User: What surface does this 73-residue minibinder cover on its target, the circadian clock-controlled protein from Zophobas morio?

Target sequence: MRTLLTFVPLLVLSTAAKIPPNFHKCNRNSPDFQTCLLQSARKGILELVRPYPELTIPSLDPFELPEATIGGTEGPVNIQQKFKKCKFYGLPKLQVDDFEFSFQEKWAKLSGVFPEIQMLCDYEMKGQVLVVPVDGKGNSTIILKNVKVWDVLSYEETKKKGKTYPRFKTSSLKIDPELVVFDFESRVDKAFTDNLNLVLNDNWKAIFGDVKGSYEQMFDQIVLSVVNSFFTKVTLEEAFDSA

Starting binder: MLTEEEEIEAEYMSNKRYLKYYEKEYRRYKRKLDKSNGGDDDDVEFLKMIIKVLSKAIRVTRKSIAELKRMAQ

Co-folded model of the target and the binder:
Amino acid sequence: MRTLLTFVPLLVLSTAAKIPPNFHKCNRNSPDFQTCLLQSARKGILELVRPYPELTIPSLDPFELPEATIGGTEGPVNIQQKFKKCKFYGLPKLQVDDFEFSFQEKWAKLSGVFPEIQMLCDYEMKGQVLVVPVDGKGNSTIILKNVKVWDVLSYEETKKKGKTYPRFKTSSLKIDPELVVFDFESRVDKAFTDNLNLVLNDNWKAIFGDVKGSYEQMFDQIVLSVVNSFFTKVTLEEAFDSA
Amino acid sequence: MLTEEEEIEAEYMSNKRYLKYYEKEYRRYKRKLDKSNGGDDDDVEFLKMIIKVLSKAIRVTRKSIAELKRMAQ
């Protein structure tokens, strides 16, 4: 089964996609290039409130993640978190502070602030948070407020039919929220969720600090997947002007 | 399936089990803190954080038990 499906897609002619005209292309040889990138990123994020299937770009409003598993640590937050049907709200409101792209060194850098991100999921958790036992499932809402974000991506180039396709290899995402608010609900054990929410929100800095790296790593993989899916269809020569 | 009265009783028993657990853990960690004699500052601060968490959990659970008793008669 898998072999036949893999073989058929490999035989389909691939065609490079064009950037839609509602996105601005910057000239990589212009002395204004970095300023253009920043202005274009600020405008472009506003357009990502719907999907662009031809470019394999998902909507950011909401961004949907079918499943994620966050493993526990040996620290004070020792739980395995399984999230399903996640929806992230607030991503298009990213305030871009900097966006840089280096063709010589083959990296991209982004920084900015999300005023608010809401993560709504179905959850299943098992383990322990600060000696409070955790074993339950239900619906979760996690709100991150005033989230500073930094990401550095690196890529390699592949030539295909005289065109350049970047393949992004690494993403080093860091996030720094001013506040995280947790709201886990369960229909079968209210005493459990009441105490869980109390401990999580009273100690959110320690809680989030302990699991932050795991969330950053999960989002690194999402960023790489989305960016690489886009550049399977779009060449560097199409994404940027070079007159 | 469960009546309102049966749900109240189940929640009451759940709260009593949690209370017993939290009180036991509170005594255990209080002893650990009392035995801490100028050790690692991070270890002491961790013990204090756990005791604070347990103290609040006990207070909330006792309040829930009292409310559930009143609802049951």
């Amino acid at each position: 089964m898998r072999t036949l499906l893999t073989f058929v897609p490999l035989l389909v002619l691939s065609t490079a996609a064009k950037i839609p005209p509602n996105f601005h292309k910057c000239n990589r040889n212009s002395p204004d290039f970095q300023t253009c990138l920043l202005q274009s990123a600020r405008k472009g994020i506003l357009e990502l409130v719907r999907p662009y299937p031809e470019l394999t770009i998902p909507s950011l409003d909401p961004f949907e993640l079918p499943e994620a598993t966050i493993g526990g640590t040996e620290g004070p937050v020792n739980i395995q978190q399984k999230f399903k049907k996640c929806k992230f709200y607030g991503l298009p409101k990213l305030q871009v502070d900097d966006f840089e792209f280096s063709f010589q060194e083959k990296w991209a850098k982004l920084s900015g602030v999300f005023p608010e991100i809401q993560m709504l999921c179905d959850y299943e958790m098992k383990g322990q948070v600060l000696v409070v036992p955790v074993d339950g499932k239900g619906n979760s809402t996690i709100i991150l407020k005033n989230v500073k974000v930094w990401d550095v991506l690196s890529y390699e180039e592949t030539k295909k039919k005289g065109k350049t396709y970047p393949r992004f290899k690494t993403s080093s995402l860091k996030i720094d929220p001013e506040l995280v608010v947790f709201d886990f609900e369960s229909r079968v054990d209210k005493a459990f969720t009441d105490n869980l929410n109390l401990v999580l929100n009273d100690n959110w800095k320690a809680i989030f600090g302990d699991v932050k790296g795991s969330y950053e790593q999960m989002f690194d993989q999402i960023v790489l997947s989305v960016v690489n899916s886009f550049f399977t269809k779009v060449t560097l020569e199409e994404a940027f002007d070079s007159a | 399936m469960l009546t309102e009265e049966e749900e109240i009783e189940a929640e009451y028993m759940s709260n009593k089990r949690y209370l017993k657990y939290y009180e036991k853990e509170y005594r255990r960690y209080k002893r650990k803190l009392d035995k801490s004699n100028g050790g690692d500052d991070d270890d002491v601060e961790f013990l204090k954080m756990i005791i604070k968490v347990l103290s609040k959990a006990i207070r909330v659970t006792r309040k829930s038990i009292a409310e559930l008793k009143r609802m049951a008669q």

Expert: Its two helices cover a hydrophobic target loop, L130 to P133, and a helical stretch that includes A191, F192, N195, V199 and D202. Every structure and change in binding discussed here is computed rather than measured.

User: The starting design is our reference, and the first step changes the binder from A to D at position 57. True or false: this variant would outperform the reference.

Expert: False, it is predicted to underperform. A57, on the second helix, only grazes target N195, and the aspartate variant cannot be placed reliably. A likely reason is the cost of burying a charge near the target's hydrophobic V132, L198 and V199.

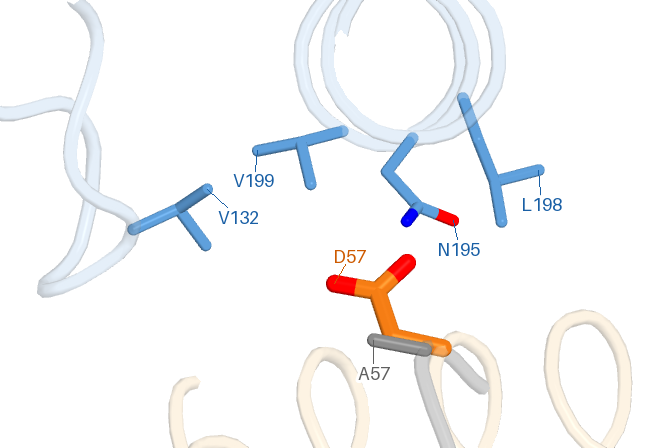
A to D at position 57, with the old side chain gray, the new one orange, and target V132, N195, L198 and V199 blue. These views use one predicted model apiece and draw its polar contacts as dashes; the description keeps to bonds found in a majority of the models.

User: Classify the effect of I to K at position 50 on binding as increased, decreased or unchanged.

Expert: Decreased, in the prediction. I50, on the second helix, rests against target L130 and V131, while lysine leaves the bound arrangement uncertain. Those greasy side chains probably offer nothing to compensate a charge for losing its water.

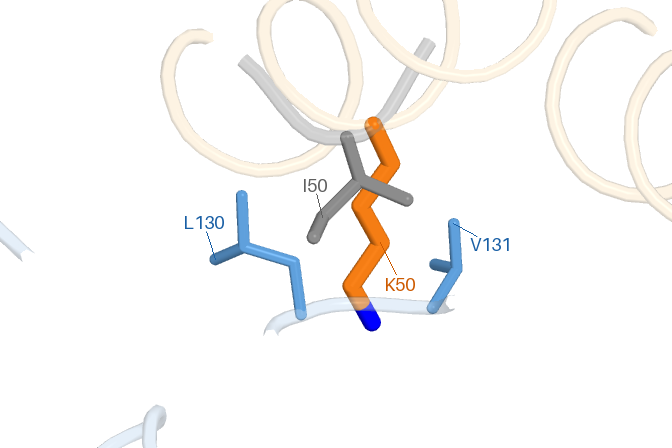
I to K at position 50, with target L130 and V131.

User: Imagine a version differing from the reference only by S to F at position 14. How would its affinity compare?

Expert: Its predicted affinity is lower. S14, on the first helix, brushes target D189, and no dependable placement emerges with phenylalanine. A bulky nonpolar ring may fit poorly beside that acidic loop residue.

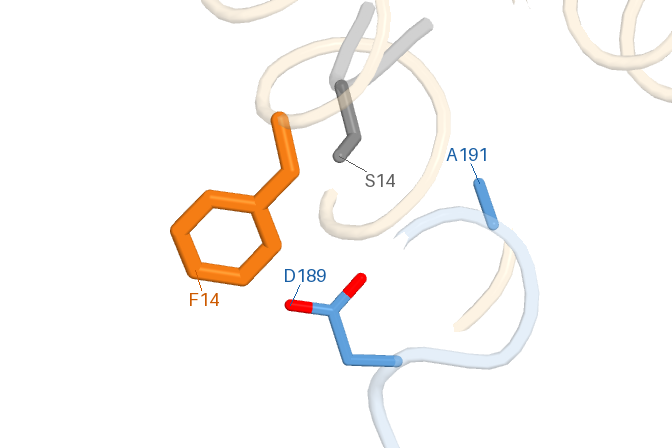
S to F at position 14, with target D189 and A191.

User: Would N to W at position 15 let the binder outcompete the reference?

Expert: Plausibly not; they are predicted to be evenly matched. N15, on the first helix, hardly reaches target A191, whereas tryptophan lies against A191, D194 and N195. Binder Y22 gains a hydrogen bond to target N195, and binder K56 and V60 settle against target D202 and L198, respectively, but binder V53 loses target V199. The extra contact brings no clear benefit, so the edit is dropped.

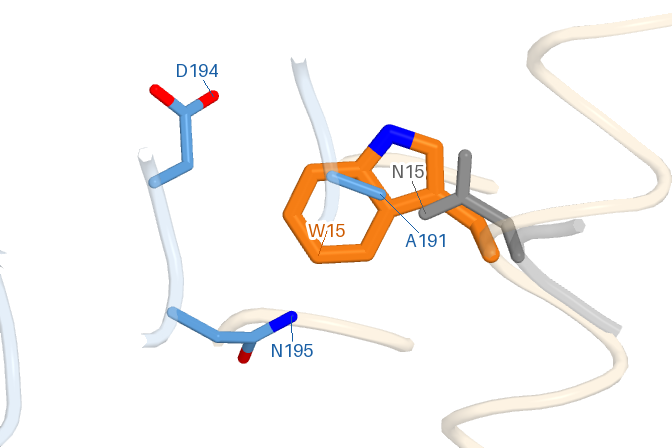
N to W at position 15, with target A191, D194 and N195.

User: True or false: the variant with T to N at position 61 would outperform the reference.

Expert: True, it is predicted to bind better, and it becomes the reference. T61, on the second helix, only skims target N195, while asparagine hydrogen-bonds to it. The amide seems to have the reach and geometry that threonine lacks. Binder E11 also gains a hydrogen bond to the backbone of target A191, which may contribute.

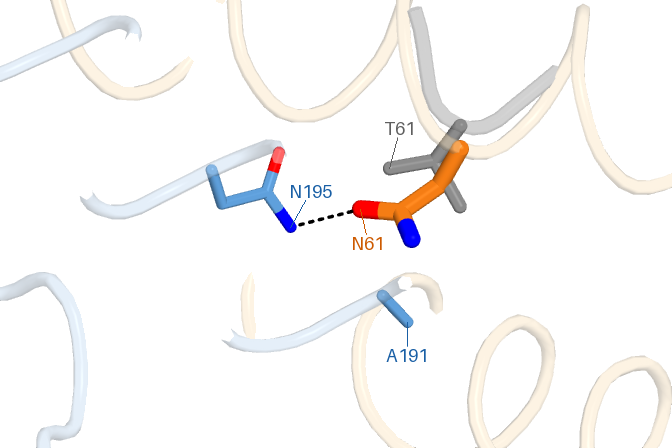
T to N at position 61, with target A191 and N195.

User: With N61 in place, is binding increased, decreased or unchanged by V to L at position 60?

Expert: Increased, as modelled, so L60 is carried forward. Valine at this second-helix position makes only glancing contact with target N195 and L198. Leucine, a carbon longer, nestles against both and against D194, probably filling space along the target helix. The gain comes even though binder E11 now sits near the like-charged target D194.

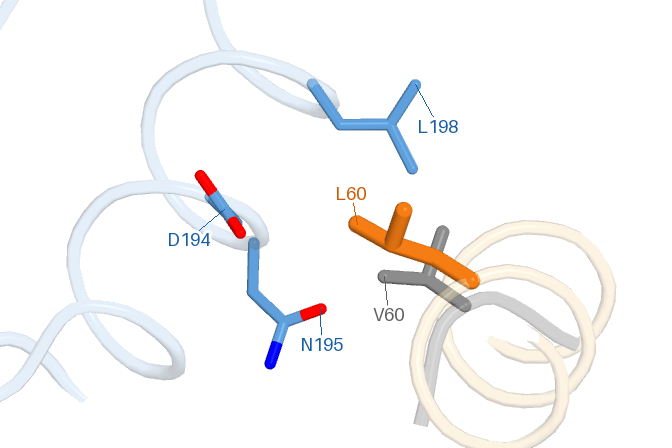
V to L at position 60, with target D194, N195 and L198.

User: Imagine the next step adds only A to R at position 10. How would affinity compare?

Expert: Predicted affinity is higher, and R10 joins the reference. A10, on the first helix, has no lasting contact with the target. Arginine reaches a target loop, hydrogen-bonding to the backbone of R187 and V188 and leaning on V188. Its length and hydrogen-bond donors appear well suited to exposed backbone carbonyls. Binder E11 also comes against target D189 and is no longer close to D194.

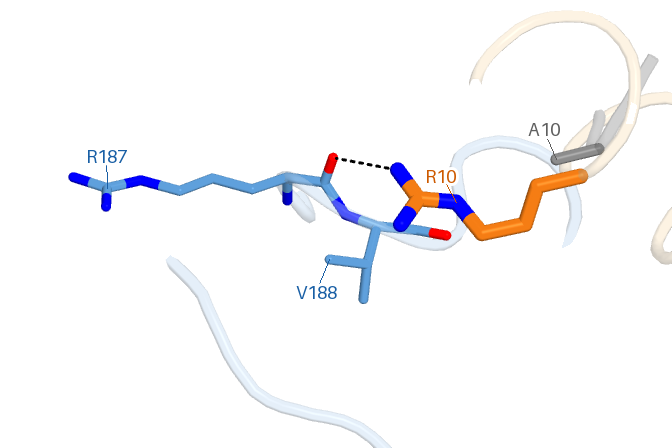
A to R at position 10, with target R187 and V188.

User: Would the variant with Y to F at position 22 outcompete that reference?

Expert: Yes, the prediction suggests it would, and F22 is kept. Tyrosine, on the first helix, contacts target V132, P133 and N195; phenylalanine retains V132 and N195. The contacts alone do not explain the gain. Perhaps the site suits an aromatic ring but makes a hydroxyl costly to bury.

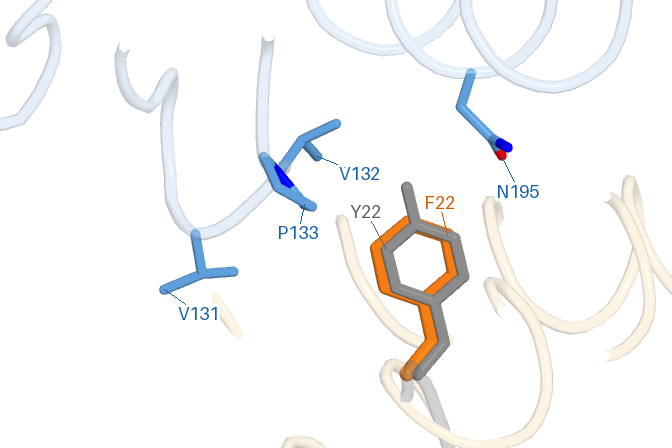
Y to F at position 22, with target V131, V132, P133 and N195.

User: True or false: F to Q at position 22 would improve on the reference.

Expert: False, it is predicted to bind far worse. F22 sits against target V132 and N195, but glutamine yields no trustworthy bound arrangement. Although an amide could in principle pair with N195, it probably cannot replace the ring's broad nonpolar face.

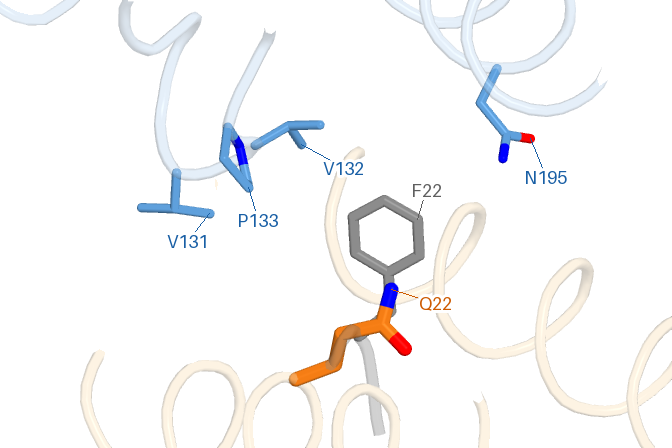
F to Q at position 22, with target V131, V132, P133 and N195.

User: How would you classify binding after Y to P at position 21: increased, decreased or unchanged?

Expert: Greatly decreased, by prediction. Y21 hydrogen-bonds to the backbone of target V131 and rests on P133. Proline does neither, and a new contact between binder K56 and target L198 does not compensate. Lacking a backbone NH, proline may also distort the first helix.

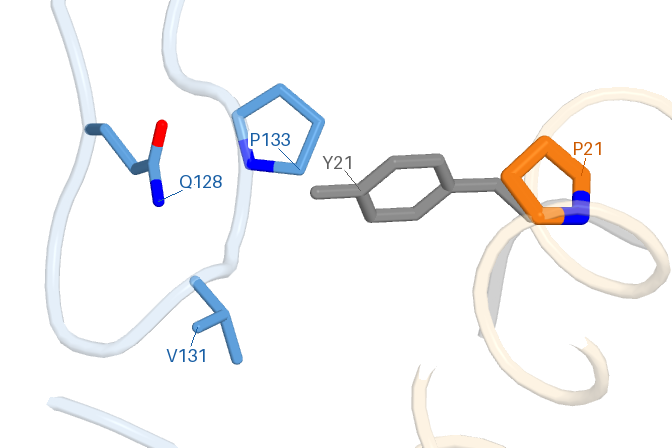
Y to P at position 21, with target Q128, V131 and P133.

User: Picture the reference with only A to L at position 57. How would its affinity compare?

Expert: Computed affinity is roughly unchanged, so A57 stays. Alanine lightly touches target N195 and L198, while leucine presses against these plus V132 and V199. However, binder V53 loses target V199, and binder L60 loses target N195. The site seems to accept a larger nonpolar group, but at its neighbours' expense.

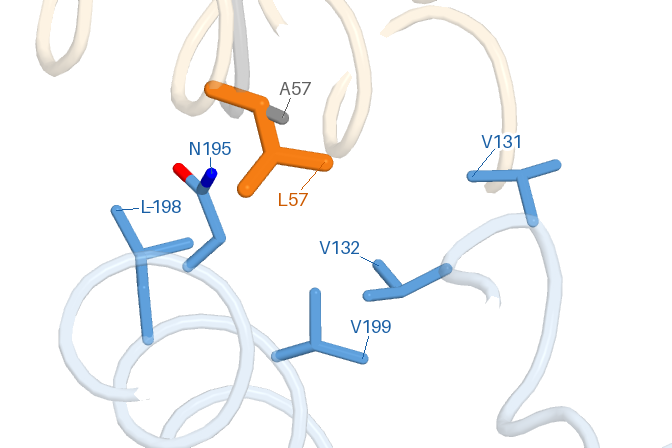
A to L at position 57, with target V131, V132, N195, L198 and V199.

User: Would a binder with F to Y at position 46 outcompete the reference?

Expert: Plausibly not; they look level in the prediction, and F46 remains. This second-helix ring touches target P76, whereas tyrosine holds no consistent contact. That the loss goes unpenalized suggests this contact contributes little.

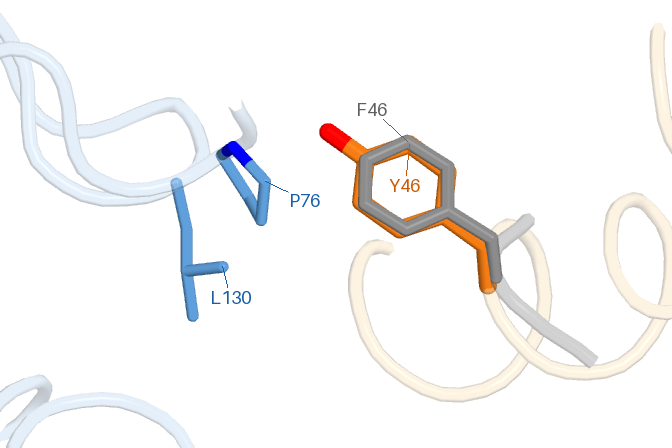
F to Y at position 46, with target P76 and L130.

User: True or false: the variant with E to D at position 11 would outperform the reference.

Expert: False, the two are expected to tie, so E11 stays. This first-helix glutamate lies against target D189 and K190 and hydrogen-bonds to the backbone of K190 and A191. The shorter aspartate merely grazes K190. It gives up those bonds but also escapes the nearby negative charge of D189, and the effects may cancel.

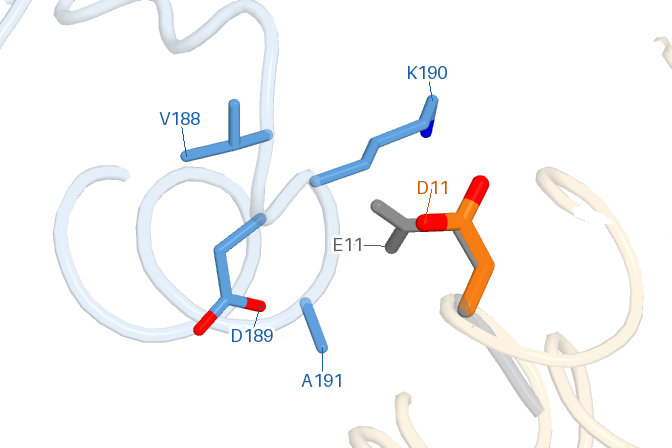
E to D at position 11, with target V188, D189, K190 and A191.

User: Classify the effect on binding of Y to N at position 18.

Expert: Predicted binding is decreased. Y18, on the first helix, spans target P133, A191 and F192, linking the hydrophobic loop to the helical stretch. Asparagine makes only faint contact with A191, F192 and N195, and is probably too small and polar to cover that patch.

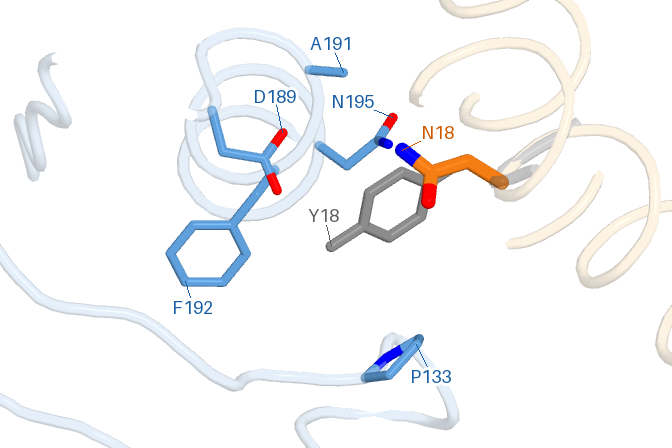
Y to N at position 18, with target P133, D189, A191, F192 and N195.

User: Suppose the only difference is F to K at position 22. How would affinity compare?

Expert: It is predicted to be far lower than the reference's. The ring's fit against target V132 and N195 gives way to an uncertain placement. Lysine presumably both removes the flat packing surface and brings a charge beside the hydrophobic loop.

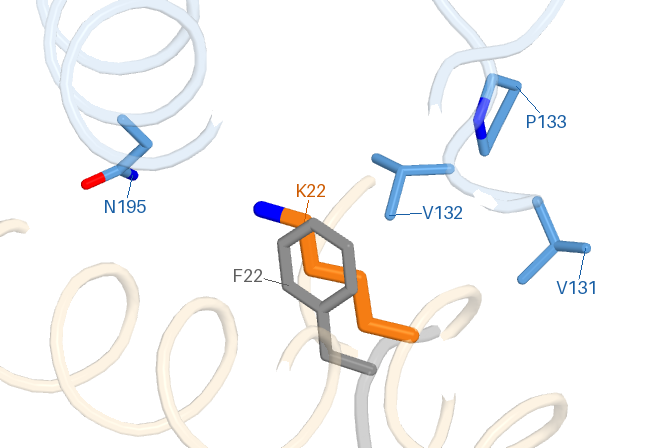
F to K at position 22, with target V131, V132, P133 and N195.

User: Would the variant with F to L at position 22 outcompete the reference?

Expert: No, it is predicted to lose by a wide margin. Where phenylalanine meets target V132 and N195, leucine gives no reliable bound structure. Since leucine is also hydrophobic, the ring's size and flat shape seem to matter beyond its greasiness.

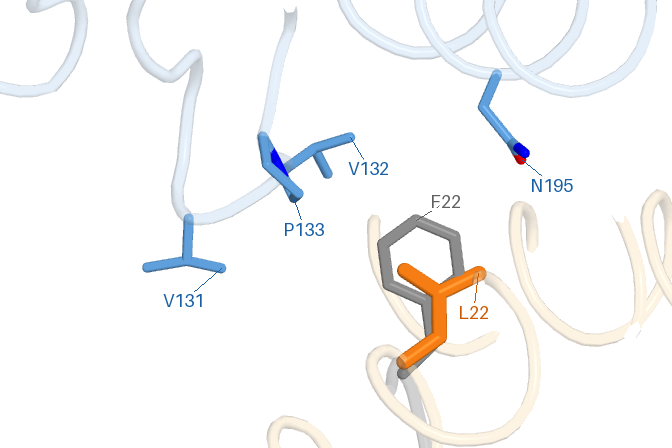
F to L at position 22, with target V131, V132, P133 and N195.

User: Which design comes out best overall?

Expert: The best design is: MLTEEEEIEREYMSNKRYLKYFEKEYRRYKRKLDKSNGGDDDDVEFLKMIIKVLSKAIRLNRKSIAELKRMAQ

It combines A to R at position 10, Y to F at position 22, V to L at position 60 and T to N at position 61. It is predicted to bind far better than the start, with a confidently modelled interface.

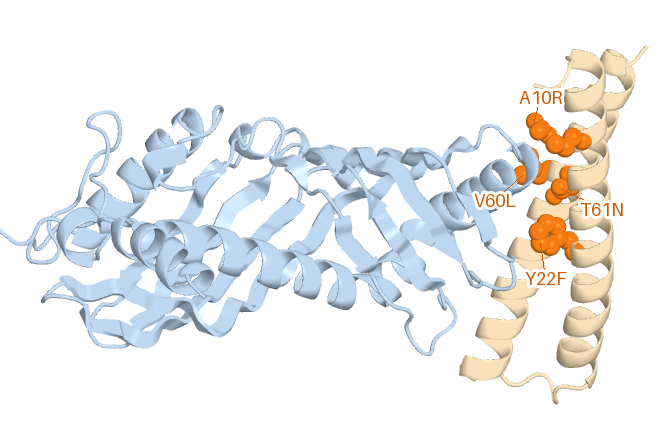
The whole final complex, with the target pale blue, the binder pale orange and the side chains that differ from the start as orange spheres.

User: What does this target want from a binder?

Expert: The predictions favor aromatic rings on the first helix, facing the target's hydrophobic loop and adjoining helix: Y18, Y21 and especially F22, though the only substitute tried for Y21 is proline. On the second helix, they favor nonpolar I50 against target L130 and V131, leucine at 60 reaching target L198, and an amide at 61 bonding to target N195. At position 10, they favor arginine, a long donor that reaches the backbone of target R187 and V188. Binder K56 forms a modelled salt bridge with target D202, but no step tests it.

They disfavor aspartate at 57, lysine at 50, a bulky ring at 14, proline at 21 and loss of the ring at 18 or 22. Positions 11 and 46 tolerate conservative edits, while added bulk at 15 or 57 makes new contacts, displaces others and leaves predicted binding about the same.